# Binder edits against a Bacteroidota single-stranded DNA-binding protein

A tyrosine sits on a strand of the target, a single-stranded DNA-binding protein from Bacteroidota, facing the first helix of a 92-residue minibinder. All structures and binding changes here are computed predictions, not observations.

Target sequence: MMNLRNRVQLIGNLGATPKIREFESGKKMARFSVATNSLEKRNGKFEKTVNWYNVTAWGKSAEIAEQKLSKGSEVIIEGKLVSNTYTDGDGNLRKVYEILAESLLYRNIKSAIAKLESSENKTRA

Starting binder: MKFTEKQLDEFSEVFFAYLDKAIYEAKEKGIKEKRFSFRLKTAPDIEFQGIWEVDGDILTISVKGYYLEDLLKGKNPRPIYPFPLQINLLNY

Structure prediction before any mutation:
């Protein structure tokens, strides 16, 4: 589903294997962080910036994350920016932001090689 | 829009391969746009049609899936898997 008012796309790499939680309702949740790299030209020079985003996935997306993702996995995520408020250990209200994943693609090195061979056959006309 | 696990695994593999090739052709060969298509072994009834384009430093790549039956009958098929992605070539 496309929500044009709240849409986020990320491409990057996982910082660690996803943390998985199952609830009594039978729902499954996965949480993981994704690093995105930016290379920006400033004052005639390229500058590298890395940003970390917290991602939450539910249901089938959580199962995919559990089965297919690990530290360093490259992913493409489409989803939305959400905020949550919680009370910390000192009683203070805290607001955190995360990406709620709605679509998830992941890289597999073996498949990348096979695909390059297949695409060459289709593009050679 | 709802892949089985096997379909998603195969689609991911194929899509990243086309993305890698698009980035290479855009950066190393100066190609500014290209159409492509593929089928998945796990979804033989669907043809995926894609296009990528470059405008400045931005590459946009999108893929849409169509049931082969709808394409062959000459209908105006609606895509069953729209997937536009934009990347900045400076990051690559």
């Amino acid at each position: 589903m496309m929500n044009l008012r709240n849409r986020v796309q990320l491409i990057g790499n996982l910082g660690a294997t996803p943390k998985i939680r199952e609830f009594e309702s039978g729902k499954k949740m996965a949480r993981f962080s994704v690093a995105t790299n930016s290379l920006e030209k400033r004052n005639g020079k390229f500058e590298k910036t890395v940003n970390w985003y917290n991602v939450t996935a539910w249901g089938k997306s959580a199962e995919i994350a559990e089965q297919k993702l690990s530290k360093g996995s490259e992913v493409i995520i489409e989803g939305k920016l959400v905020s949550n408020t919680y009370t910390d250990g000192d009683g203070n209200l805290r607001k955190v932001y995360e990406i709620l994943a709605e679509s998830l693609l992941y890289r597999n090195i073996k498949s990348a090689i096979a695909k390059l061979e297949s695409s060459e056959n289709k593009t050679r006309a | 829009m709802k892949f089985t696990e096997k379909q998603l695994d195969e689609f991911s593999e194929v899509f990243f391969a086309y993305l890698d090739k698009a980035i290479y052709e855009a950066k190393e060969k100066g190609i500014k746009e290209k159409r492509f298509s593929f089928r998945l072994k796990t979804a033989p009834d669907i043809e995926f049609q894609g296009i990528w384009e470059v405008d400045g430093d931005i590459l946009t790549i999108s893929v849409k899936g169509y049931y082969l039956e709808d394409l062959l009958k000459g209908k105006n098929p609606r895509p069953i898997y729209p997937f536009p992605l934009q990347i900045n070539l400076l990051n690559y």

Each step edits the baseline, the best binder so far.

Step 1. Problem: In the model, does L8->V + Y92->W tighten or loosen the complex? Solution: It loosens it. In helix 1, the shorter V8 keeps target I64 but loses the tyrosine, Y106, and binder D9 loses its backbone hydrogen bond to Y106. New packing by terminal W92 on target I11 and E74 apparently cannot compensate.

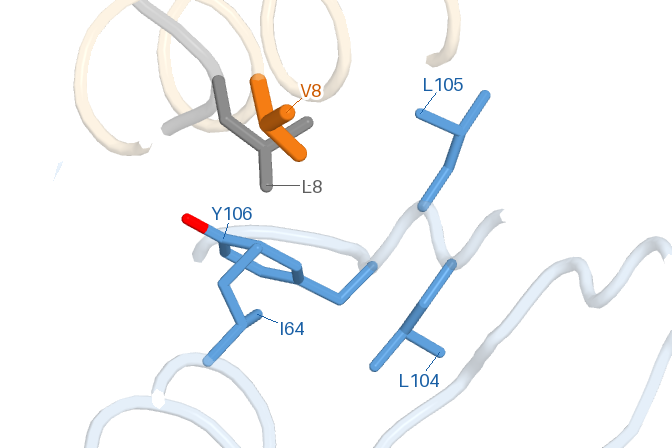
L8->V near target I64 and Y106, with the old side chain gray, the new one orange and target residues blue. Each close-up shows one of several predicted models, with close polar atoms joined by dashes; the text counts only contacts that most of the models share.

Step 2. Problem: What is F16->L likely to do to binding? Solution: Likely diminish it greatly. The helix 1 ring spans target E74, I76, L105, Y106 and R107, whereas leucine reaches only I76 and R107. Binder F15 also loses I76. This broad patch seems to need a large, flat side chain.

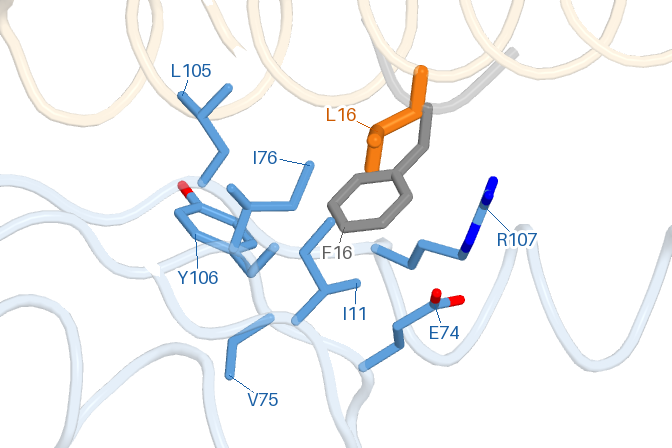
F16->L near target E74, I76, L105, Y106 and R107.

Step 3. Problem: Would D9->T + F16->L + P84->K tighten or loosen the predicted grip? Solution: Loosen it sharply. The pose shifts, and T9 in helix 1 lacks aspartate's salt bridge to target K68 and hydrogen bonds to Y106. In strand 4, K84 loses proline's backbone bond to target Q9. F16->L is already costly alone, so the other edits' shares are unclear.

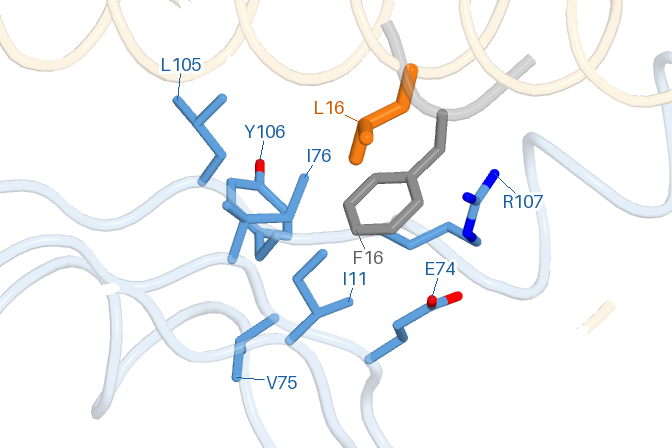
F16->L near target I76, Y106 and R107.

Step 4. Problem: How does L19->K affect the modelled bound state? Solution: It is stabilised, and this becomes the baseline. The helix 1 leucine only grazes target I11 and I76, while lysine forms a salt bridge with E74. That pairing probably outweighs the like charge of nearby target R107. Binder L85 also gains packing on I11.

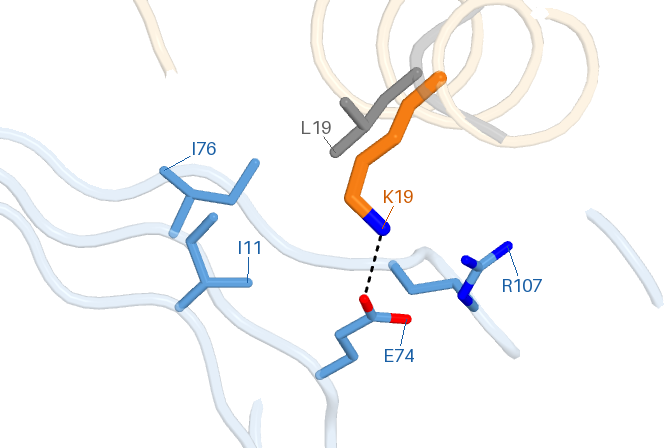
L19->K near target E74 and R107.

Step 5. Problem: Does F3->V + Y81->F tighten or loosen the computed complex? Solution: It loosens it. Loop position 3 keeps its backbone hydrogen bond to target K60, F81 in strand 4 packs on target L105, and binder F83 gains a backbone bond to target Q9. These contacts do not explain the loss.

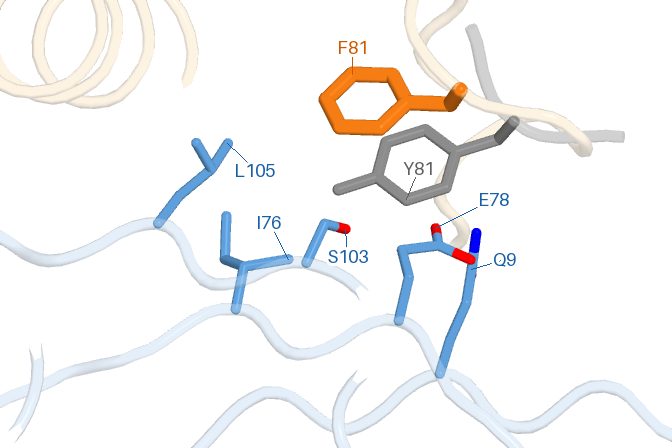
Y81->F near target E78 and L105.

Step 6. Problem: What is F11->V + F15->N expected to do to binding? Solution: Diminish it. Both helix positions still touch target L105, but position 15 loses I76. Replacing two rings with smaller side chains, one polar, probably covers this hydrophobic surface less well.

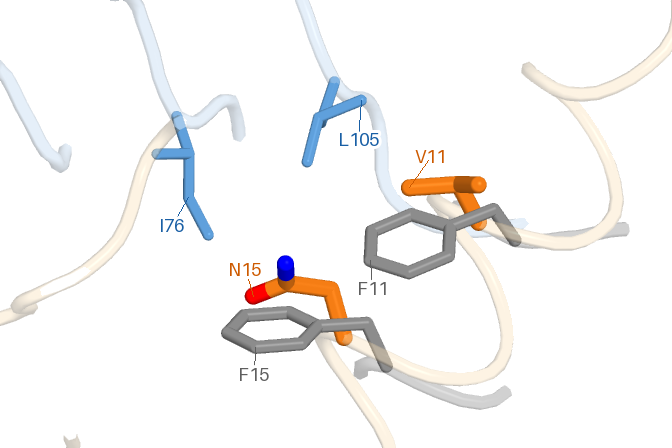
F11->V + F15->N near target I76 and L105.

Step 7. Problem: Would E5->F + S12->Q + L90->Q strengthen or weaken the modelled grip? Solution: Weaken it greatly, with no dependable pose to inspect. In the baseline, helix residue E5 only brushes the target, S12 hydrogen-bonds to the backbone of target Y106, and loop residue L90 packs on target L39. Glutamine may crowd position 12 or be too polar at 90.

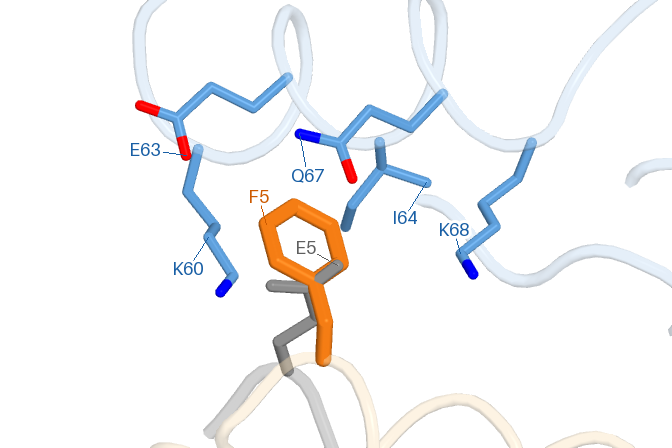
E5->F near target I64, Q67 and K68.

Step 8. Problem: What is the predicted impact of K2->E + E5->M + P84->K on the bound state? Solution: It is stabilised, and all three edits join the baseline. Flexible, nonpolar M5 packs on target E63, I64 and K68, where glutamate makes little contact. K84 makes a backbone bond to target Q9, which P84 only grazes in the preceding baseline, and loop residue E2 brushes target K60. No edit can be credited separately.

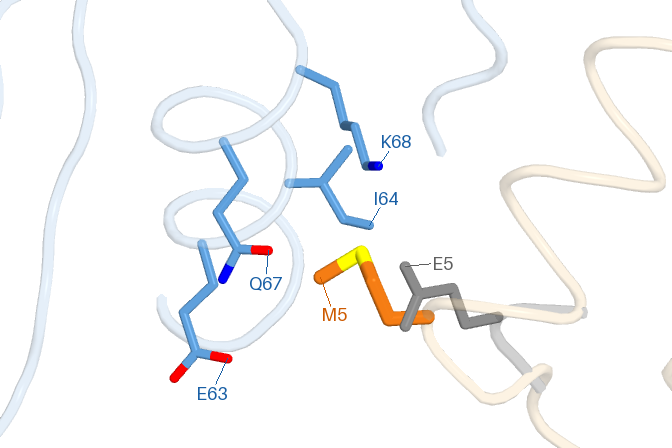
E5->M near target E63, I64 and K68.

Step 9. Problem: In the model, does M5->V + F16->Y tighten or loosen the complex? Solution: It loosens it. V5 packs on target K60 and I64 but loses E63 and K68, and binder L8 loses target Y106. Y16 keeps phenylalanine's partners, so valine's shorter reach is a plausible cause, though the added hydroxyl may also matter.

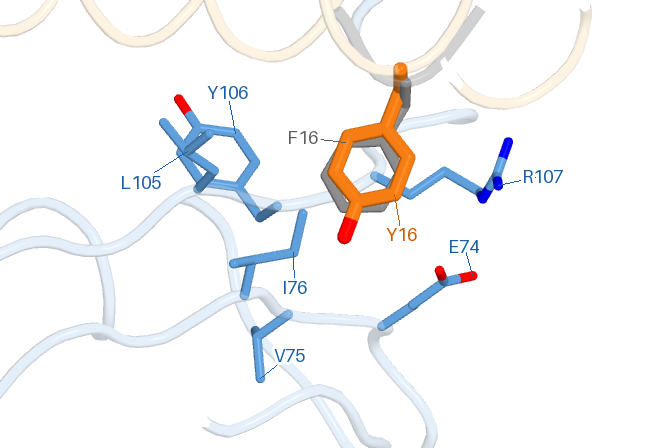
F16->Y near target E74, I76, L105, Y106 and R107.

Step 10. Problem: What is F15->L + F16->Y likely to do to binding? Solution: Likely diminish it. L15 leaves target I76 and scarcely reaches L105, which Y16 also loses. Tyrosine at 16 again accompanies a loss, hinting that its hydroxyl is unwelcome, but it is never tested alone.

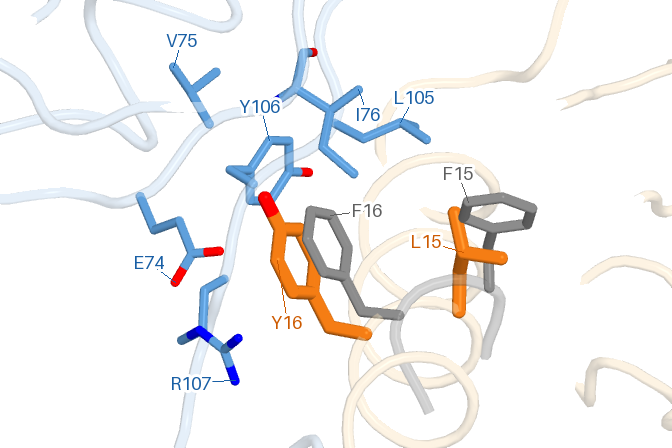
F15->L + F16->Y near target I76, L105 and Y106.

Step 11. Problem: Would S12->F + E13->D + K34->Y tighten or loosen the predicted grip? Solution: Loosen it greatly. F12 packs on target L105 and Y106 but cannot make serine's hydrogen bond, and its bulk may displace binder L8 and F11, which both lose packing. D13 trades target S111 for N108. Position 34, in strand 1, has no lasting contact either way.

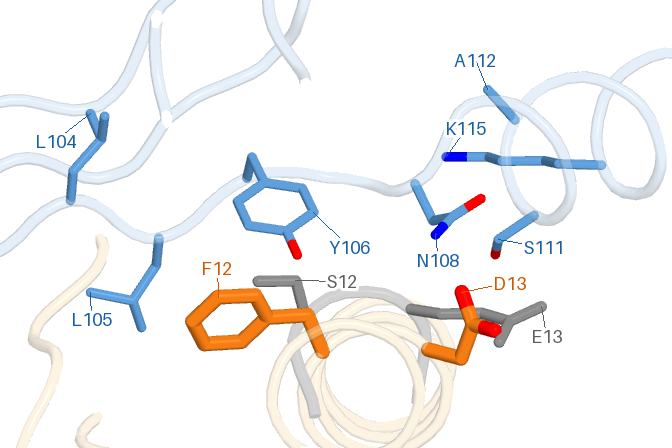
S12->F + E13->D near target L105, Y106, N108 and S111.

Step 12. Problem: How does E13->D alone affect the modelled bound state? Solution: It is essentially unaltered, and the baseline keeps E13. The shorter acid leaves target S111 and only skims N108, so that packing seems dispensable. This points to S12->F as the likelier cause in step 11.

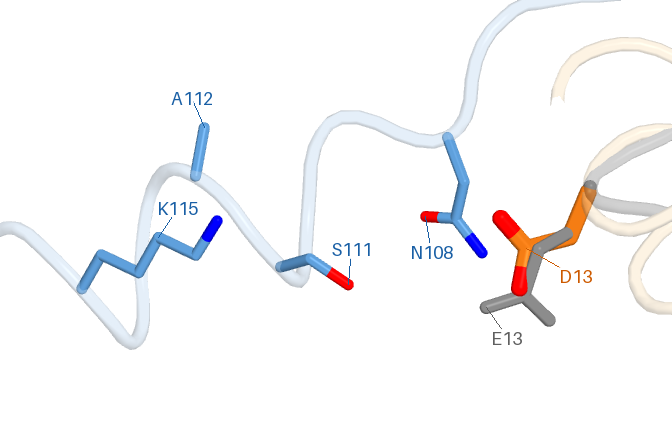
E13->D near target N108 and S111.

Step 13. Problem: Does D9->E + A22->W + L85->F tighten or loosen the computed complex? Solution: It loosens it greatly. E9 keeps the salt bridge to target K68 but loses the hydrogen bonds to Y106, perhaps through its extra length. In strand 4, F85 trades target I11 for L105, while W22 in helix 1 finds no steady partner.

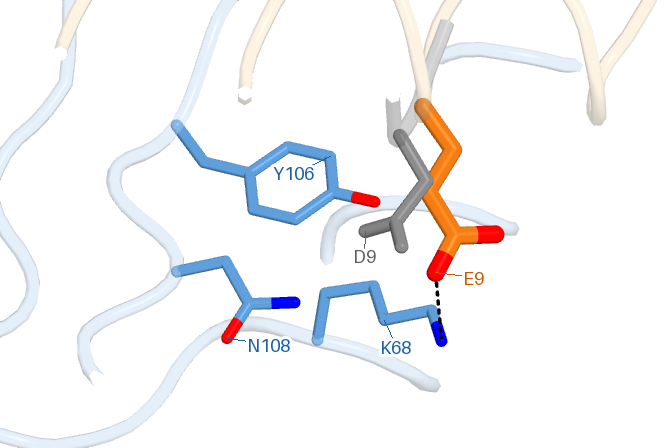
D9->E near target K68 and Y106.

Step 14. Problem: What is L8->F + D9->E + E13->Y expected to do to binding? Solution: Diminish it greatly. F8 trades target Y106 for L105, and E9 again lacks the hydrogen bonds to Y106. Y13 packs on target N108, S111 and A112 and bonds to the S111 backbone, apparently too little to offset those losses.

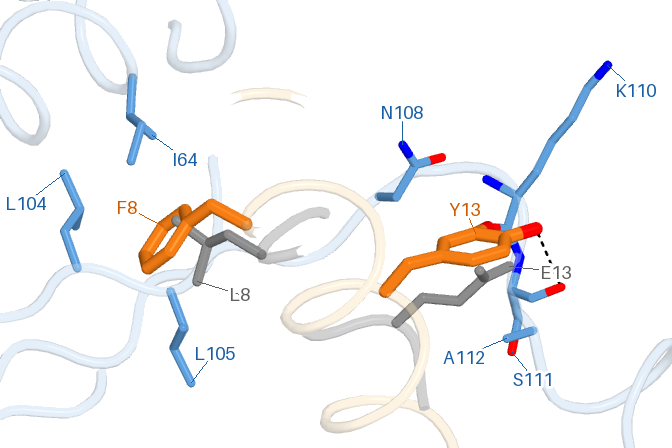
L8->F + E13->Y near target I64, L105, N108 and S111.

Step 15. Problem: Would F15->I + P82->S tighten or loosen the modelled grip? Solution: Tighten it, and both edits join the baseline. I15 packs on target L105 instead of I76, binder F16 gains target V75, and S82 in strand 4 makes no steady contact. Isoleucine may fit better than the ring, but similar shifts occur in step 6, so contacts alone do not explain the gain.

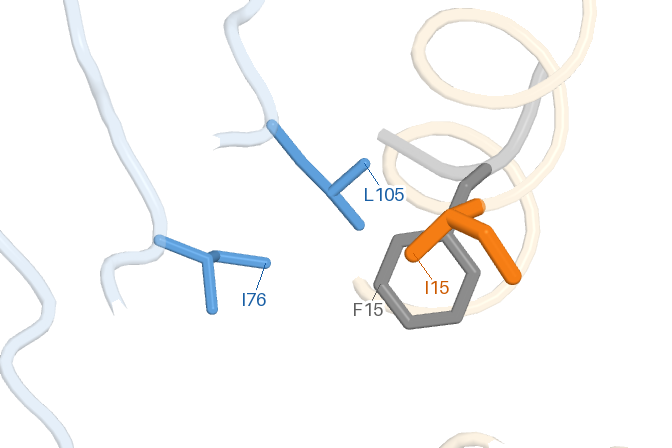
F15->I near target I76 and L105.

Step 16. Problem: What is the predicted impact of F3->L + S12->E + N91->W on the bound state? Solution: It is strongly destabilised, and the model cannot place the binder reliably. Baseline F3 makes a backbone bond to target K60, while S12 and loop residue N91 bond to the backbone of target Y106 and of N37 and L39, respectively. Larger residues at 12 and 91 may disrupt those bonds.

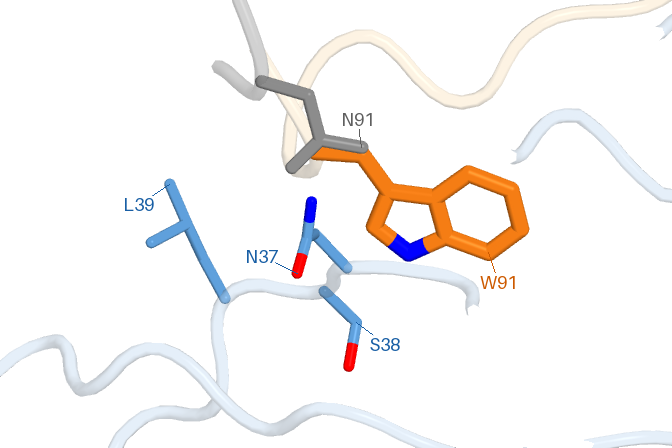
N91->W near target N37, S38 and L39.

The best design comes from step 15 and carries K2->E + E5->M + F15->I + L19->K + P82->S + P84->K. Its interface is confidently modelled, and it is predicted to bind far better than the start.

Final binder: MEFTMKQLDEFSEVIFAYKDKAIYEAKEKGIKEKRFSFRLKTAPDIEFQGIWEVDGDILTISVKGYYLEDLLKGKNPRPIYSFKLQINLLNY

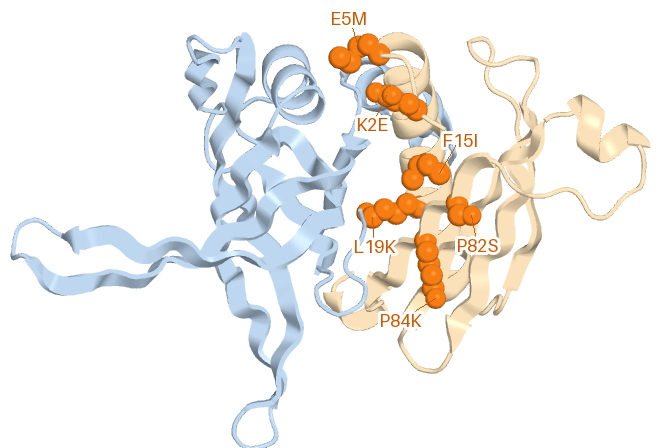
The final complex, with the target pale blue, the binder pale orange and side chains that differ from the start as orange spheres.

The predictions favor a helix fitted closely around target Y106. They favor leucine at binder position 8, aspartate at 9 to reach both target K68 and Y106, and a small serine at 12 to bond to the Y106 backbone. Binder F16 covers the patch around target I76 and L105, supported by hydrophobic F11 and I15. Binder K19 and D20 pair with target E74 and R107, while M5 lies against target I64 and K68. Beyond the helix, the best design keeps binder K84 and Q86 bonded to target Q9, L85 on target I11 and I76, and N91 against the target backbone.

The clearest edit to avoid is shrinking F16 to leucine. On evidence from combined edits only, the predictions also disfavor larger residues at 12, replacing L8 or D9, and tyrosine at 16.